# Designing a minibinder for thiamine diphosphokinase

The target is thiamine diphosphokinase from Eubacteriales.

Target sequence: MGTYQGRHALIFAAAPETDYGYIRAFLREHPDALVACADGGLRHARALGLHPDFMISDRDSMTEVEGDDVILLRPEKDDTDSQSCLREVFRRGCREATLVCATGGRIDHMLANLSLLEEAKTLGGHLTILDPYNRVELHQGGRQEFIMPETFTYFSVVPMDAVLEGVTIENAKYELTNGTVTRVGMISTSNEAKPNSRFAVTIERGTALIIFSRDRVL

Starting binder sequence: SPSESRIEFLQKERKEFFALKRNAQEELAALGPSGKSKRRQLRFIIRFLSMLIHQVEDALAEEENQ

A model of the two together, with the target as the first chain:
């Protein structure tokens, strides 16, 4: 994780959200973040007192616009609002983006937002999805190192294929060497690593989500 | 019983995931030639839901063997 410090993009989606504390924490770590709003995300940026560098607008659904640039979707284009927003932040020179307000509300919208994890890789960048209890990244093979965030309790390797082959997990509470992972819950979920320590996940074949999580305190 | 309650929960999840998958498949089939980005998104969603359904079906089979 410390490979470089460039300008990070923060992208607001439109899912319901009432707890912005995790976003304020992100902004403290990335005070120069490029701020972008997908359609419907402007209200969240405004609640945080942010002025967007740009926003994507679908003329059929927008009643308010704000930002240095407003990029209108054309009727004939094939990108979704969120895909266009992701493409634009990478076009502007960001290599890393974080999407917030993306997991609440309708599950079909959440699934659509998860698809952006793969889209970011095809665009040559990296996307993280963040909410109050979760941080989600994509792992598409090979060995990847992670820093265990001190704000989360667990990490999980969630298969996106029926089988993950050649899985090695190093420097974690539950380790694995060249194993096979076929399901969530047995050896792949609720793993732990020492806060701020480095751990690694290798996948020889298959794609997974790496999910850092914590429980809601009641 | 806890085992019966868990089976009922898993069956409900399976039904919901199948419904979401069917909707995505129908949307994919209705796309014209120009929907490349949307097609990629729908294929990702279908792939992910297929994995979730597989997990639920494995969990249901495991409950039957208990």
């Amino acid at each position: 994780m410390g490979t470089y410090q460039g300008r990070h993009a923060l992208i607001f989606a439109a899912a319901p959200e009432t707890d912005y504390g995790y976003i304020r924490a992100f902004l403290r770590e990335h005070p120069d973040a490029l701020v972008a709003c997908a359609d419907g995300g402007l209200r969240h940026a405004r609640a945080l007192g942010l002025h967007p560098d740009f926003m994507i607008s679908d003329r059929d659904s927008m009643t308010e616009v704000e930002g240095d640039d407003v990029i209108l979707l054309r009727p004939e284009k094939d990108d979704t609002d969120s895909q266009s927003c992701l493409r634009e932040v990478f076009r502007r020179g960001c290599r890393e983006a974080t999407l917030v307000c993306a997991t609440g509300g309708r599950i079909d919208h959440m699934l659509a937002n998860l698809s952006l994890l793969e889209e970011a890789k095809t665009l040559g960048g990296h996307l993280t999805i963040l909410d109050p209890y979760n941080r989600v990244e994509l792992h598409q093979g090979g060995r990847q190192e992670f820093i265990m965030p001190e704000t989360f309790t667990y990490f999980s390797v969630v298969p996106m294929d029926a089988v993950l082959e050649g899985v090695t997990i190093e420097n974690a509470k539950y380790e694995l060497t060249n194993g096979t992972v076929t399901r969530v819950g047995m050896i792949s979920t609720s793993n732990e690593a020492k806060p701020n320590s480095r751990f690694a996940v290798t996948i020889e074949r298959g794609t997974a989500l790496i999910i850092f999580s914590r429980d809601r305190v009641l | 019983s806890p085992s019966e309650s868990r089976i009922e929960f898993l069956q409900k999840e399976r039904k919901e995931f199948f419904a979401l998958k069917r909707n995505a498949q129908e949307e994919l089939a209705a796309l014209g030639p120009s929907g490349k980005s949307k097609r990629r998104q729908l294929r990702f969603i279908i792939r992910f839901l297929s994995m979730l359904i597989h997990q639920v079906e494995d969990a249901l089979a495991e409950e039957e063997n208990q």

Every structure and binding outcome described here is a computational prediction, not a measurement.

## Design 1: Q41L + H54N

Once Q41L + H54N is introduced, the binder is predicted to bind far more weakly than the starting baseline. The binder's Gln41, on its second helix, packs against target Ala112 and Ser115 and hydrogen-bonds to the serine, while His54 has no steady partner. The variant cannot be placed reliably on the target. Branched leucine may fit poorly at 41, though the two edits cannot be separated.

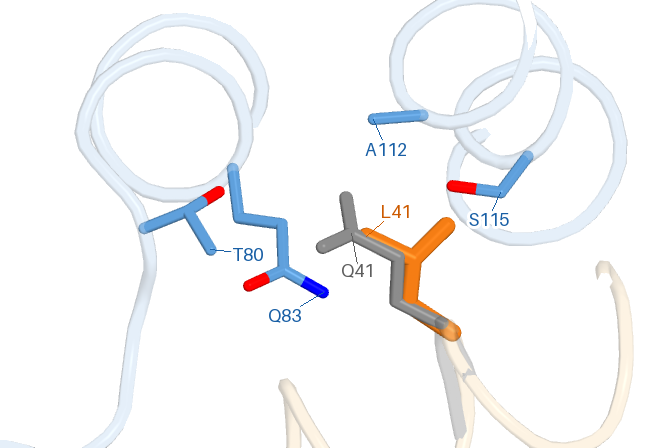
Q41L laid onto the baseline pose near target Ala112 and Ser115, with the old side chain gray, the new one orange and target residues blue. Throughout, dashed lines are the polar contacts of just the one model drawn; only those that persist from model to model count as bonds in the text.

## Design 2: R40Y + F44W

Were the binder to take on R40Y + F44W, the predicted result would be a large loss of binding. In the baseline, binder Arg40 forms a salt bridge with target Glu119, despite the like charge of nearby target Arg87. Binder Phe44 lies against the target's Leu114, Ser115, Glu118 and Met160. No convincing complex emerges, perhaps because tyrosine lacks the charge or tryptophan crowds the site.

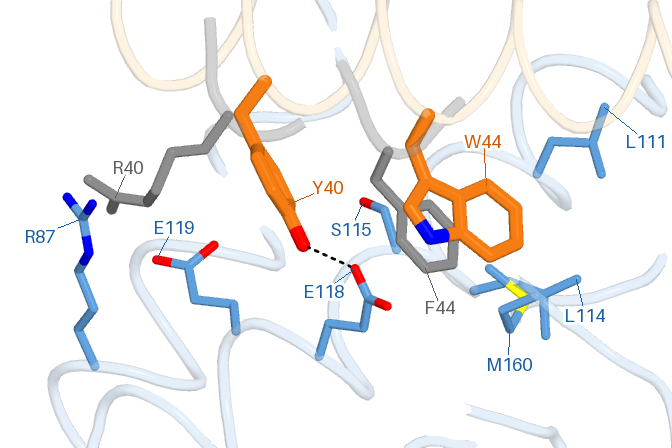
R40Y + F44W with target Arg87, Leu114, Glu119 and Met160.

## Design 3: F48H + Q55G

With F48H + Q55G, predicted binding goes down sharply. Binder Phe48 occupies a hydrophobic patch of target Leu111, Leu114, Met160 and Leu209, and binder Gln55 rests on target Val184. The variant's position is uncertain. Polar histidine probably suits that patch poorly, while glycine removes a side chain and tends to destabilize helices.

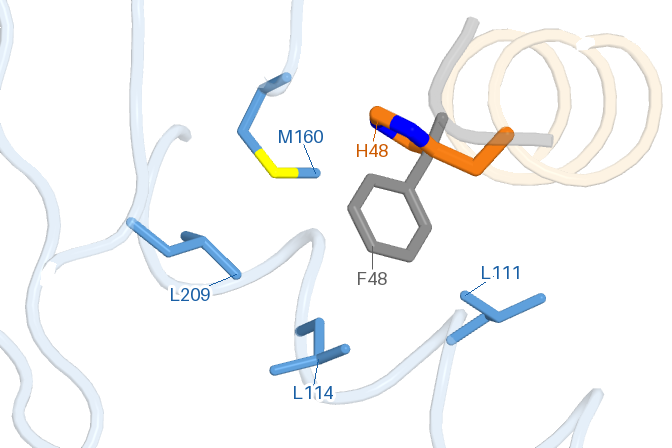
F48H with target Leu111, Leu114, Met160 and Leu209.

## Design 4: F44L + I45Y

The prediction for F44L + I45Y is much looser binding than the baseline. Leucine shrinks the surface that binder Phe44 offers, and tyrosine adds bulk where binder Ile45 meets target Leu111 and Ala112. No dependable binding mode remains, which suggests that side-chain size matters in at least one of these places.

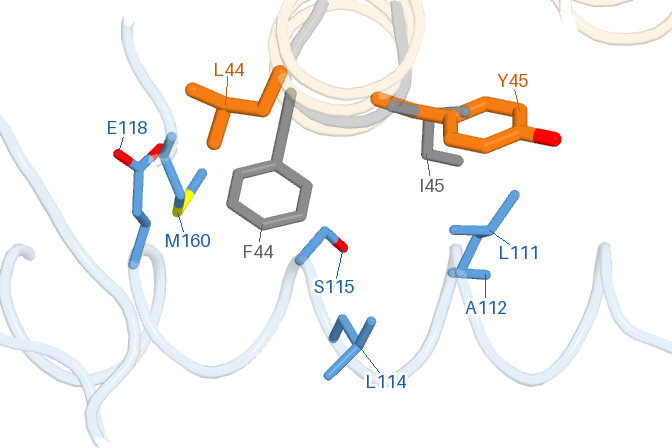
F44L + I45Y laid onto the baseline pose near target Leu111, Ala112, Leu114 and Met160.

## Design 5: Q41T + I45V

Once Q41T + I45V is in place, the binder becomes a weaker one in the prediction. Both original residues touch target Ala112, and both replacements are shorter and branch close to the backbone. They may leave the target's helix poorly covered, but the modelled arrangement is too uncertain to show this.

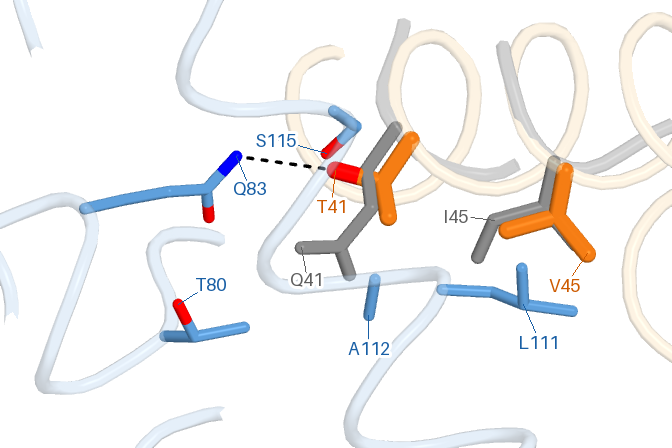
Q41T + I45V with target Leu111, Ala112 and Ser115.

## Design 6: G35M + I45L

Were the binder to carry G35M + I45L, a severe loss of binding would be expected. Gly35, in the loop between the binder's helices, only grazes target Asp78. Leucine keeps the volume of Ile45 but moves its branch, which may spoil the fit against target Leu111 and Ala112. The variant finds no clear placement, and the loop edit could also contribute.

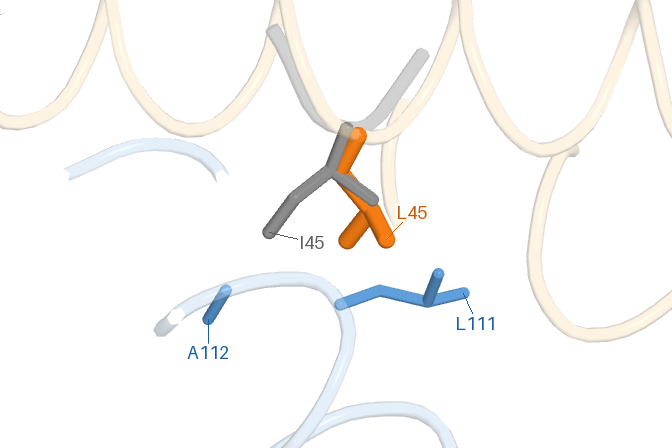
I45L with target Leu111 and Ala112.

## Design 7: L20A + R40M + E62K

With L20A + R40M + E62K, computed binding falls steeply. Leu20, on the binder's first helix, packs against target Ile107, whereas binder Glu62 makes no lasting contact. The complex is no longer well defined. Alanine offers less hydrophobic surface, and methionine, like tyrosine before it, cannot replace Arg40's salt bridge to target Glu119. Either change could be costly.

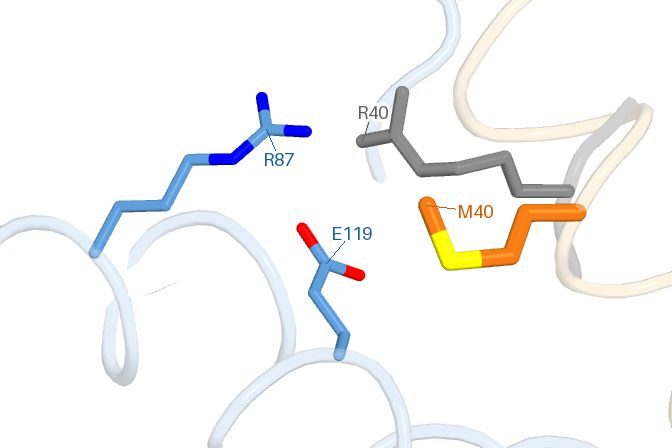
R40M with target Arg87 and Glu119.

## Design 8: R47M + M51T

R47M + M51T is predicted to bind much more loosely than the baseline. Binder Arg47 forms salt bridges with target Glu118 and Asp161, and binder Met51 brushes target Val158 and Pro159. No trustworthy structure results. Leaving those acids without a positive partner is a plausible cause, though threonine also shortens the reach of position 51.

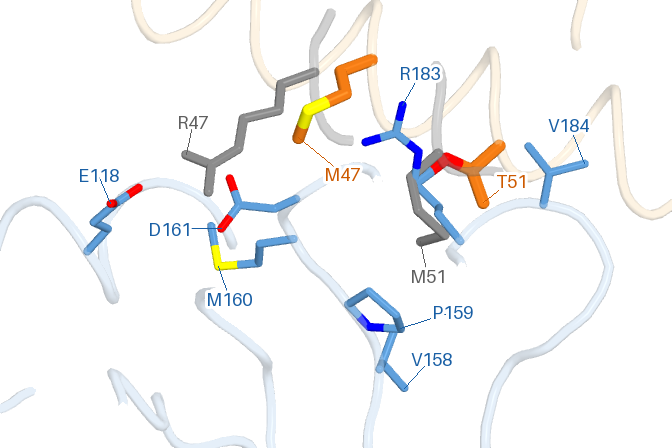
R47M + M51T with target Glu118, Val158, Pro159 and Asp161.

## Design 9: R47Q + F48V

Once R47Q + F48V is introduced, the binder is modelled as far weaker. Glutamine can hydrogen-bond but lacks the charge that pairs Arg47 with the target's acids. Valine is hydrophobic but may be too short to reach the patch beneath binder Phe48. Again the docking is unresolved, and neither edit can be singled out.

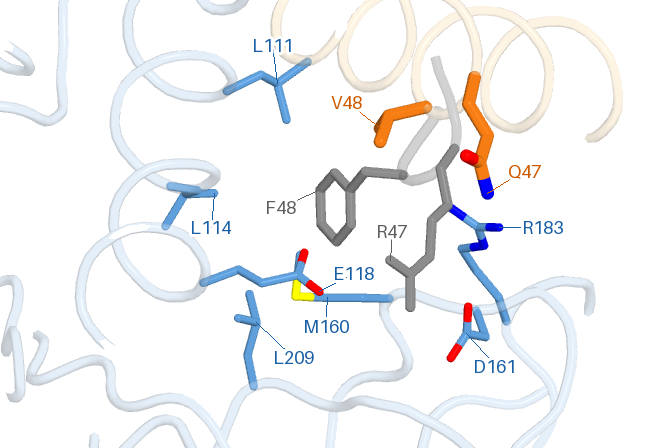
R47Q + F48V with target Leu111, Glu118, Asp161 and Leu209.

## Design 10: S34K + S50N

Were the binder to adopt S34K + S50N, the predicted result would be improved binding. Ser34, in the binder's loop, skims target Asp78, but Lys34 has no steady partner, and neither does serine or asparagine at helical position 50. The contacts do not explain the gain. Both edits enter the baseline.

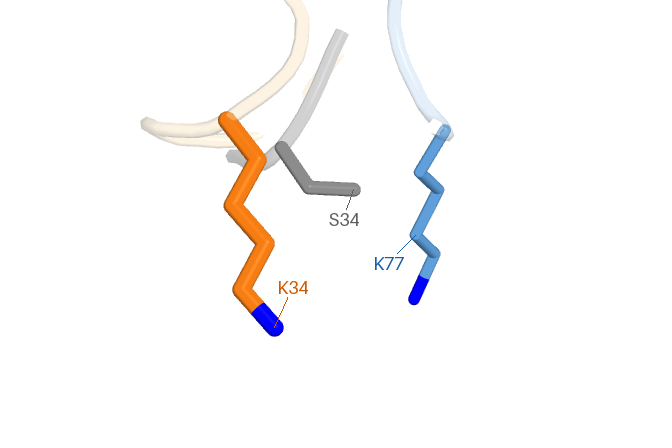
S34K with target Lys77.

## Design 11: L31A + N50D

With L31A + N50D, predicted binding goes down. Neither the binder's loop position 31 nor its helical position 50 holds a contact with the target, before or after. Any cause is presumably indirect, such as altered loop packing or charge, and the baseline is unchanged.

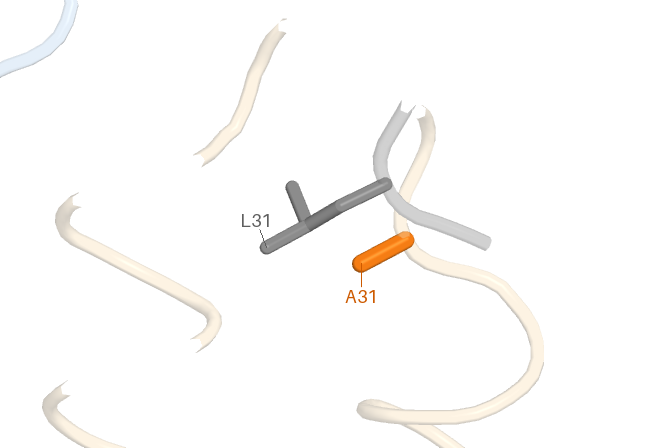
L31A, with no target residue close enough to be drawn.

## Design 12: G35Y + Q41M + L60I

The prediction for G35Y + Q41M + L60I is tighter binding than the baseline. Binder Met41 gives up glutamine's hydrogen bond to target Ser115, but keeps the packing on Ala112 and Ser115 and also reaches Thr80. A long, unbranched side chain may fit here where leucine and threonine do not.

Binder Tyr35 lightly touches target Glu76, Lys77 and Asp78, while Ile60 has no steady contact. Nearby, binder Ser37 gains a hydrogen bond to target Asp78, and binder Lys38 gains bonds to Lys77 and Asp78. The edits share the credit, and all are carried forward.

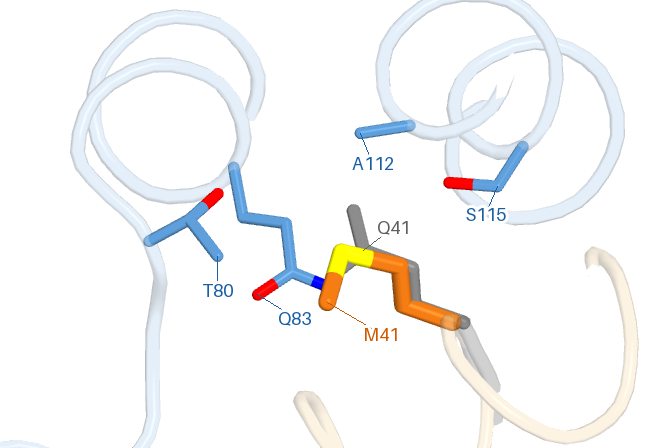
Q41M with target Thr80, Gln83, Ala112 and Ser115.

## Design 13: K34E + F48M

Once K34E + F48M is added, the binder is predicted to become tighter. Binder Glu34, like the lysine here, only brushes target Asp78. Binder Met48 keeps phenylalanine's contact with target Met160 but loses Leu111 and Leu114. Hydrogen bonds to target Asp78 from binder Lys36 and Ser37 disappear, while Lys38 gains a backbone-to-backbone one.

These contacts do not account for the improvement. Methionine may be tolerated because it is nonpolar, unlike histidine, and longer than valine. Both edits join the baseline.

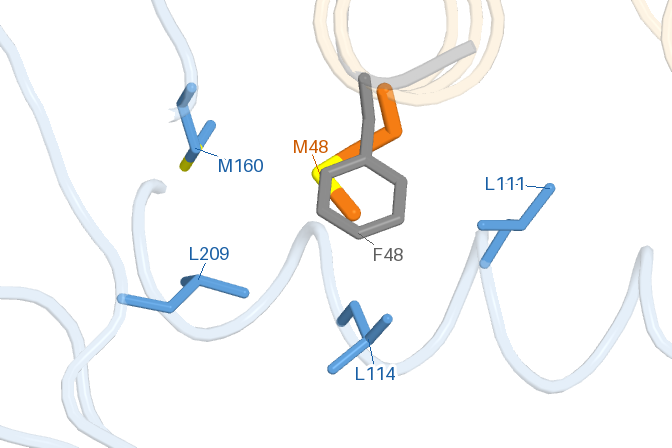
F48M with target Leu111, Leu114, Met160 and Leu209.

## Design 14: M51Y + H54D

Were the binder to take on M51Y + H54D, binding would be expected to improve. Binder Met51 only grazes target Pro159, whereas Tyr51 packs against Val158, Pro159 and Arg183. Binder Asp54 turns histidine's glancing contact with target Arg183 into packing and a salt bridge. A broad ring and a complementary charge plausibly anchor this end of the helix together.

Elsewhere, binder Phe17 meets target Ile107, binder Ser37 hydrogen-bonds to target Glu119, and binder Met48 shifts from target Met160 to Leu209. Some contact with target Asp78 and Asp79 is lost. This design becomes the baseline.

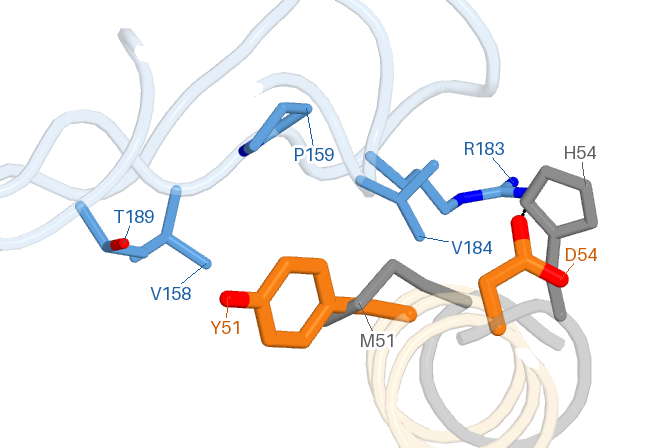
M51Y + H54D with target Val158, Pro159 and Arg183.

## Design 15: E34R + S37D

With E34R + S37D, modelled binding declines. Binder Ser37, near the start of the second helix, hydrogen-bonds to target Asp79, Arg87 and Glu119, and through its backbone to Gln83. Aspartate gains a salt bridge with Arg87 but sits close to both acids, where repulsion probably outweighs that benefit. Binder Arg34 has no steady partner, and binder Met41 loses target Thr80. The baseline stands.

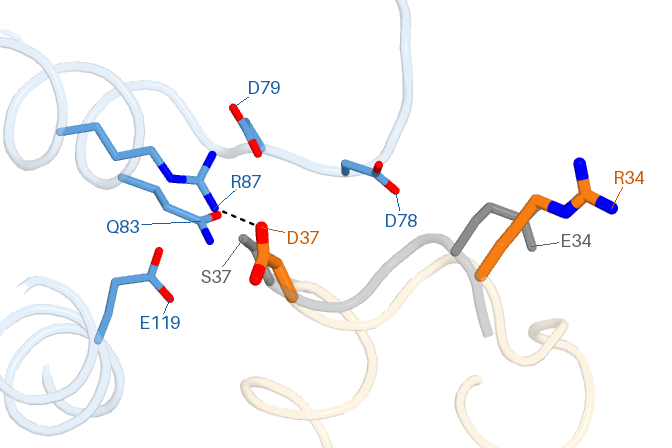
E34R + S37D with target Asp78, Asp79, Arg87 and Glu119.

## Design 16: K36R + Y51H + D58E

K36R + Y51H + D58E is predicted to bind more loosely than the baseline. Binder position 36 skims target Asp78 with either side chain. Binder His51 keeps target Val158 and Arg183 but loses Pro159, and binder Glu58 only brushes target Val184, on which aspartate packs. Binder Asp54 shifts its packing from Arg183 to Val184. Thinner coverage of this region may explain the loss, and the edits are dropped.

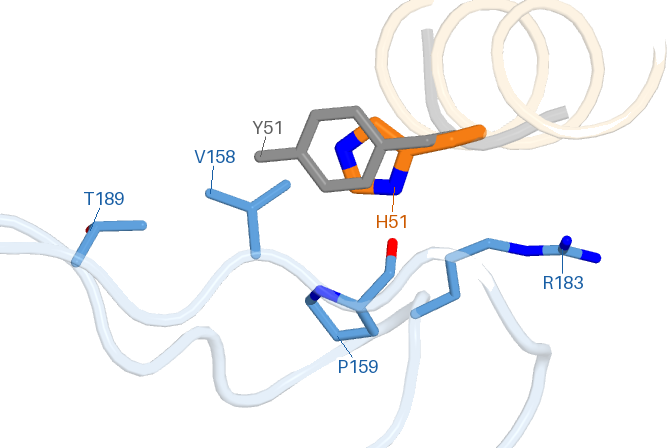
Y51H with target Val158, Pro159 and Arg183.

## Design 17: S37H + F44Q

Once S37H + F44Q is introduced, the binder is predicted to be far weaker, with no credible placement on the target. Histidine may be too bulky for the polar network around binder Ser37. Glutamine removes the ring that binder Phe44 lays against target Leu114 and Met160. Neither edit is kept.

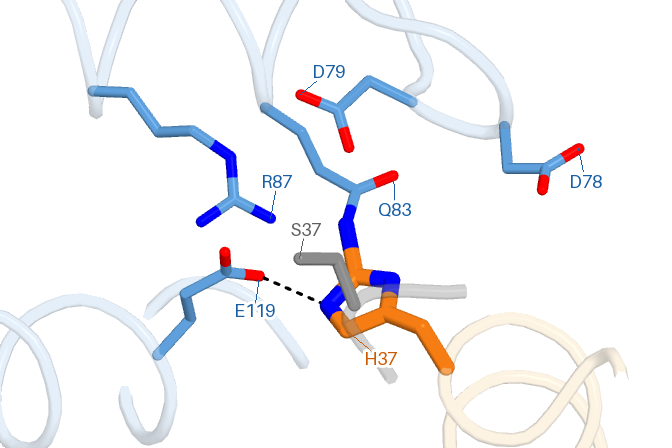
S37H with target Asp79, Gln83, Arg87 and Glu119.

## What the target wants from a binder

Design 14 is the best overall, with a confidently modelled interface and much better predicted binding than the start. It carries S34E + G35Y + Q41M + F48M + S50N + M51Y + H54D + L60I.

Final binder sequence: SPSESRIEFLQKERKEFFALKRNAQEELAALGPEYKSKRRMLRFIIRMLNYLIDQVEDAIAEEENQ

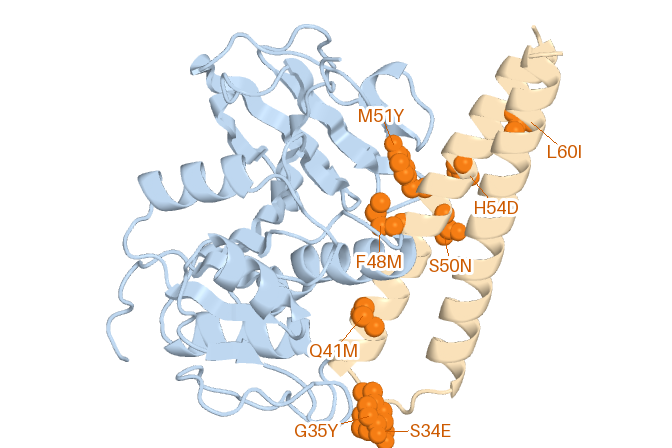
The final complex, with the target pale blue, the binder pale orange and side chains that differ from the start as orange spheres.

Because every design combines edits, preferences at single positions are inferences. The predictions favor a hydrophobic core on the binder's second helix. Met41, Phe44, Ile45 and Leu49 cover the target's helical surface from Leu111 to Ser115, and Met48 reaches target Leu209. At the margins, binder Phe17 meets target Ile107, and binder Tyr35 and Lys38 rest on target Asp78.

Around that core, the predictions favor matched polar partners. Small, neutral Ser37 suits the mixed charges of target Asp79, Arg87 and Glu119. Binder Arg40 pairs with target Glu119, and binder Arg47 with target Glu118 and Asp161. Farther along, the binder's Tyr51 covers target Val158 and Pro159, its Asp54 pairs with target Arg183, and its Gln55 and Asp58 engage the Arg183 backbone and Val184, respectively.

The predictions argue against neutralizing Arg40 or Arg47, replacing Phe44 or Ile45 even conservatively, and placing an acid or a ring at 37. They also disfavor branched side chains at 41, polar or short ones at 48, and smaller substitutes for Tyr51.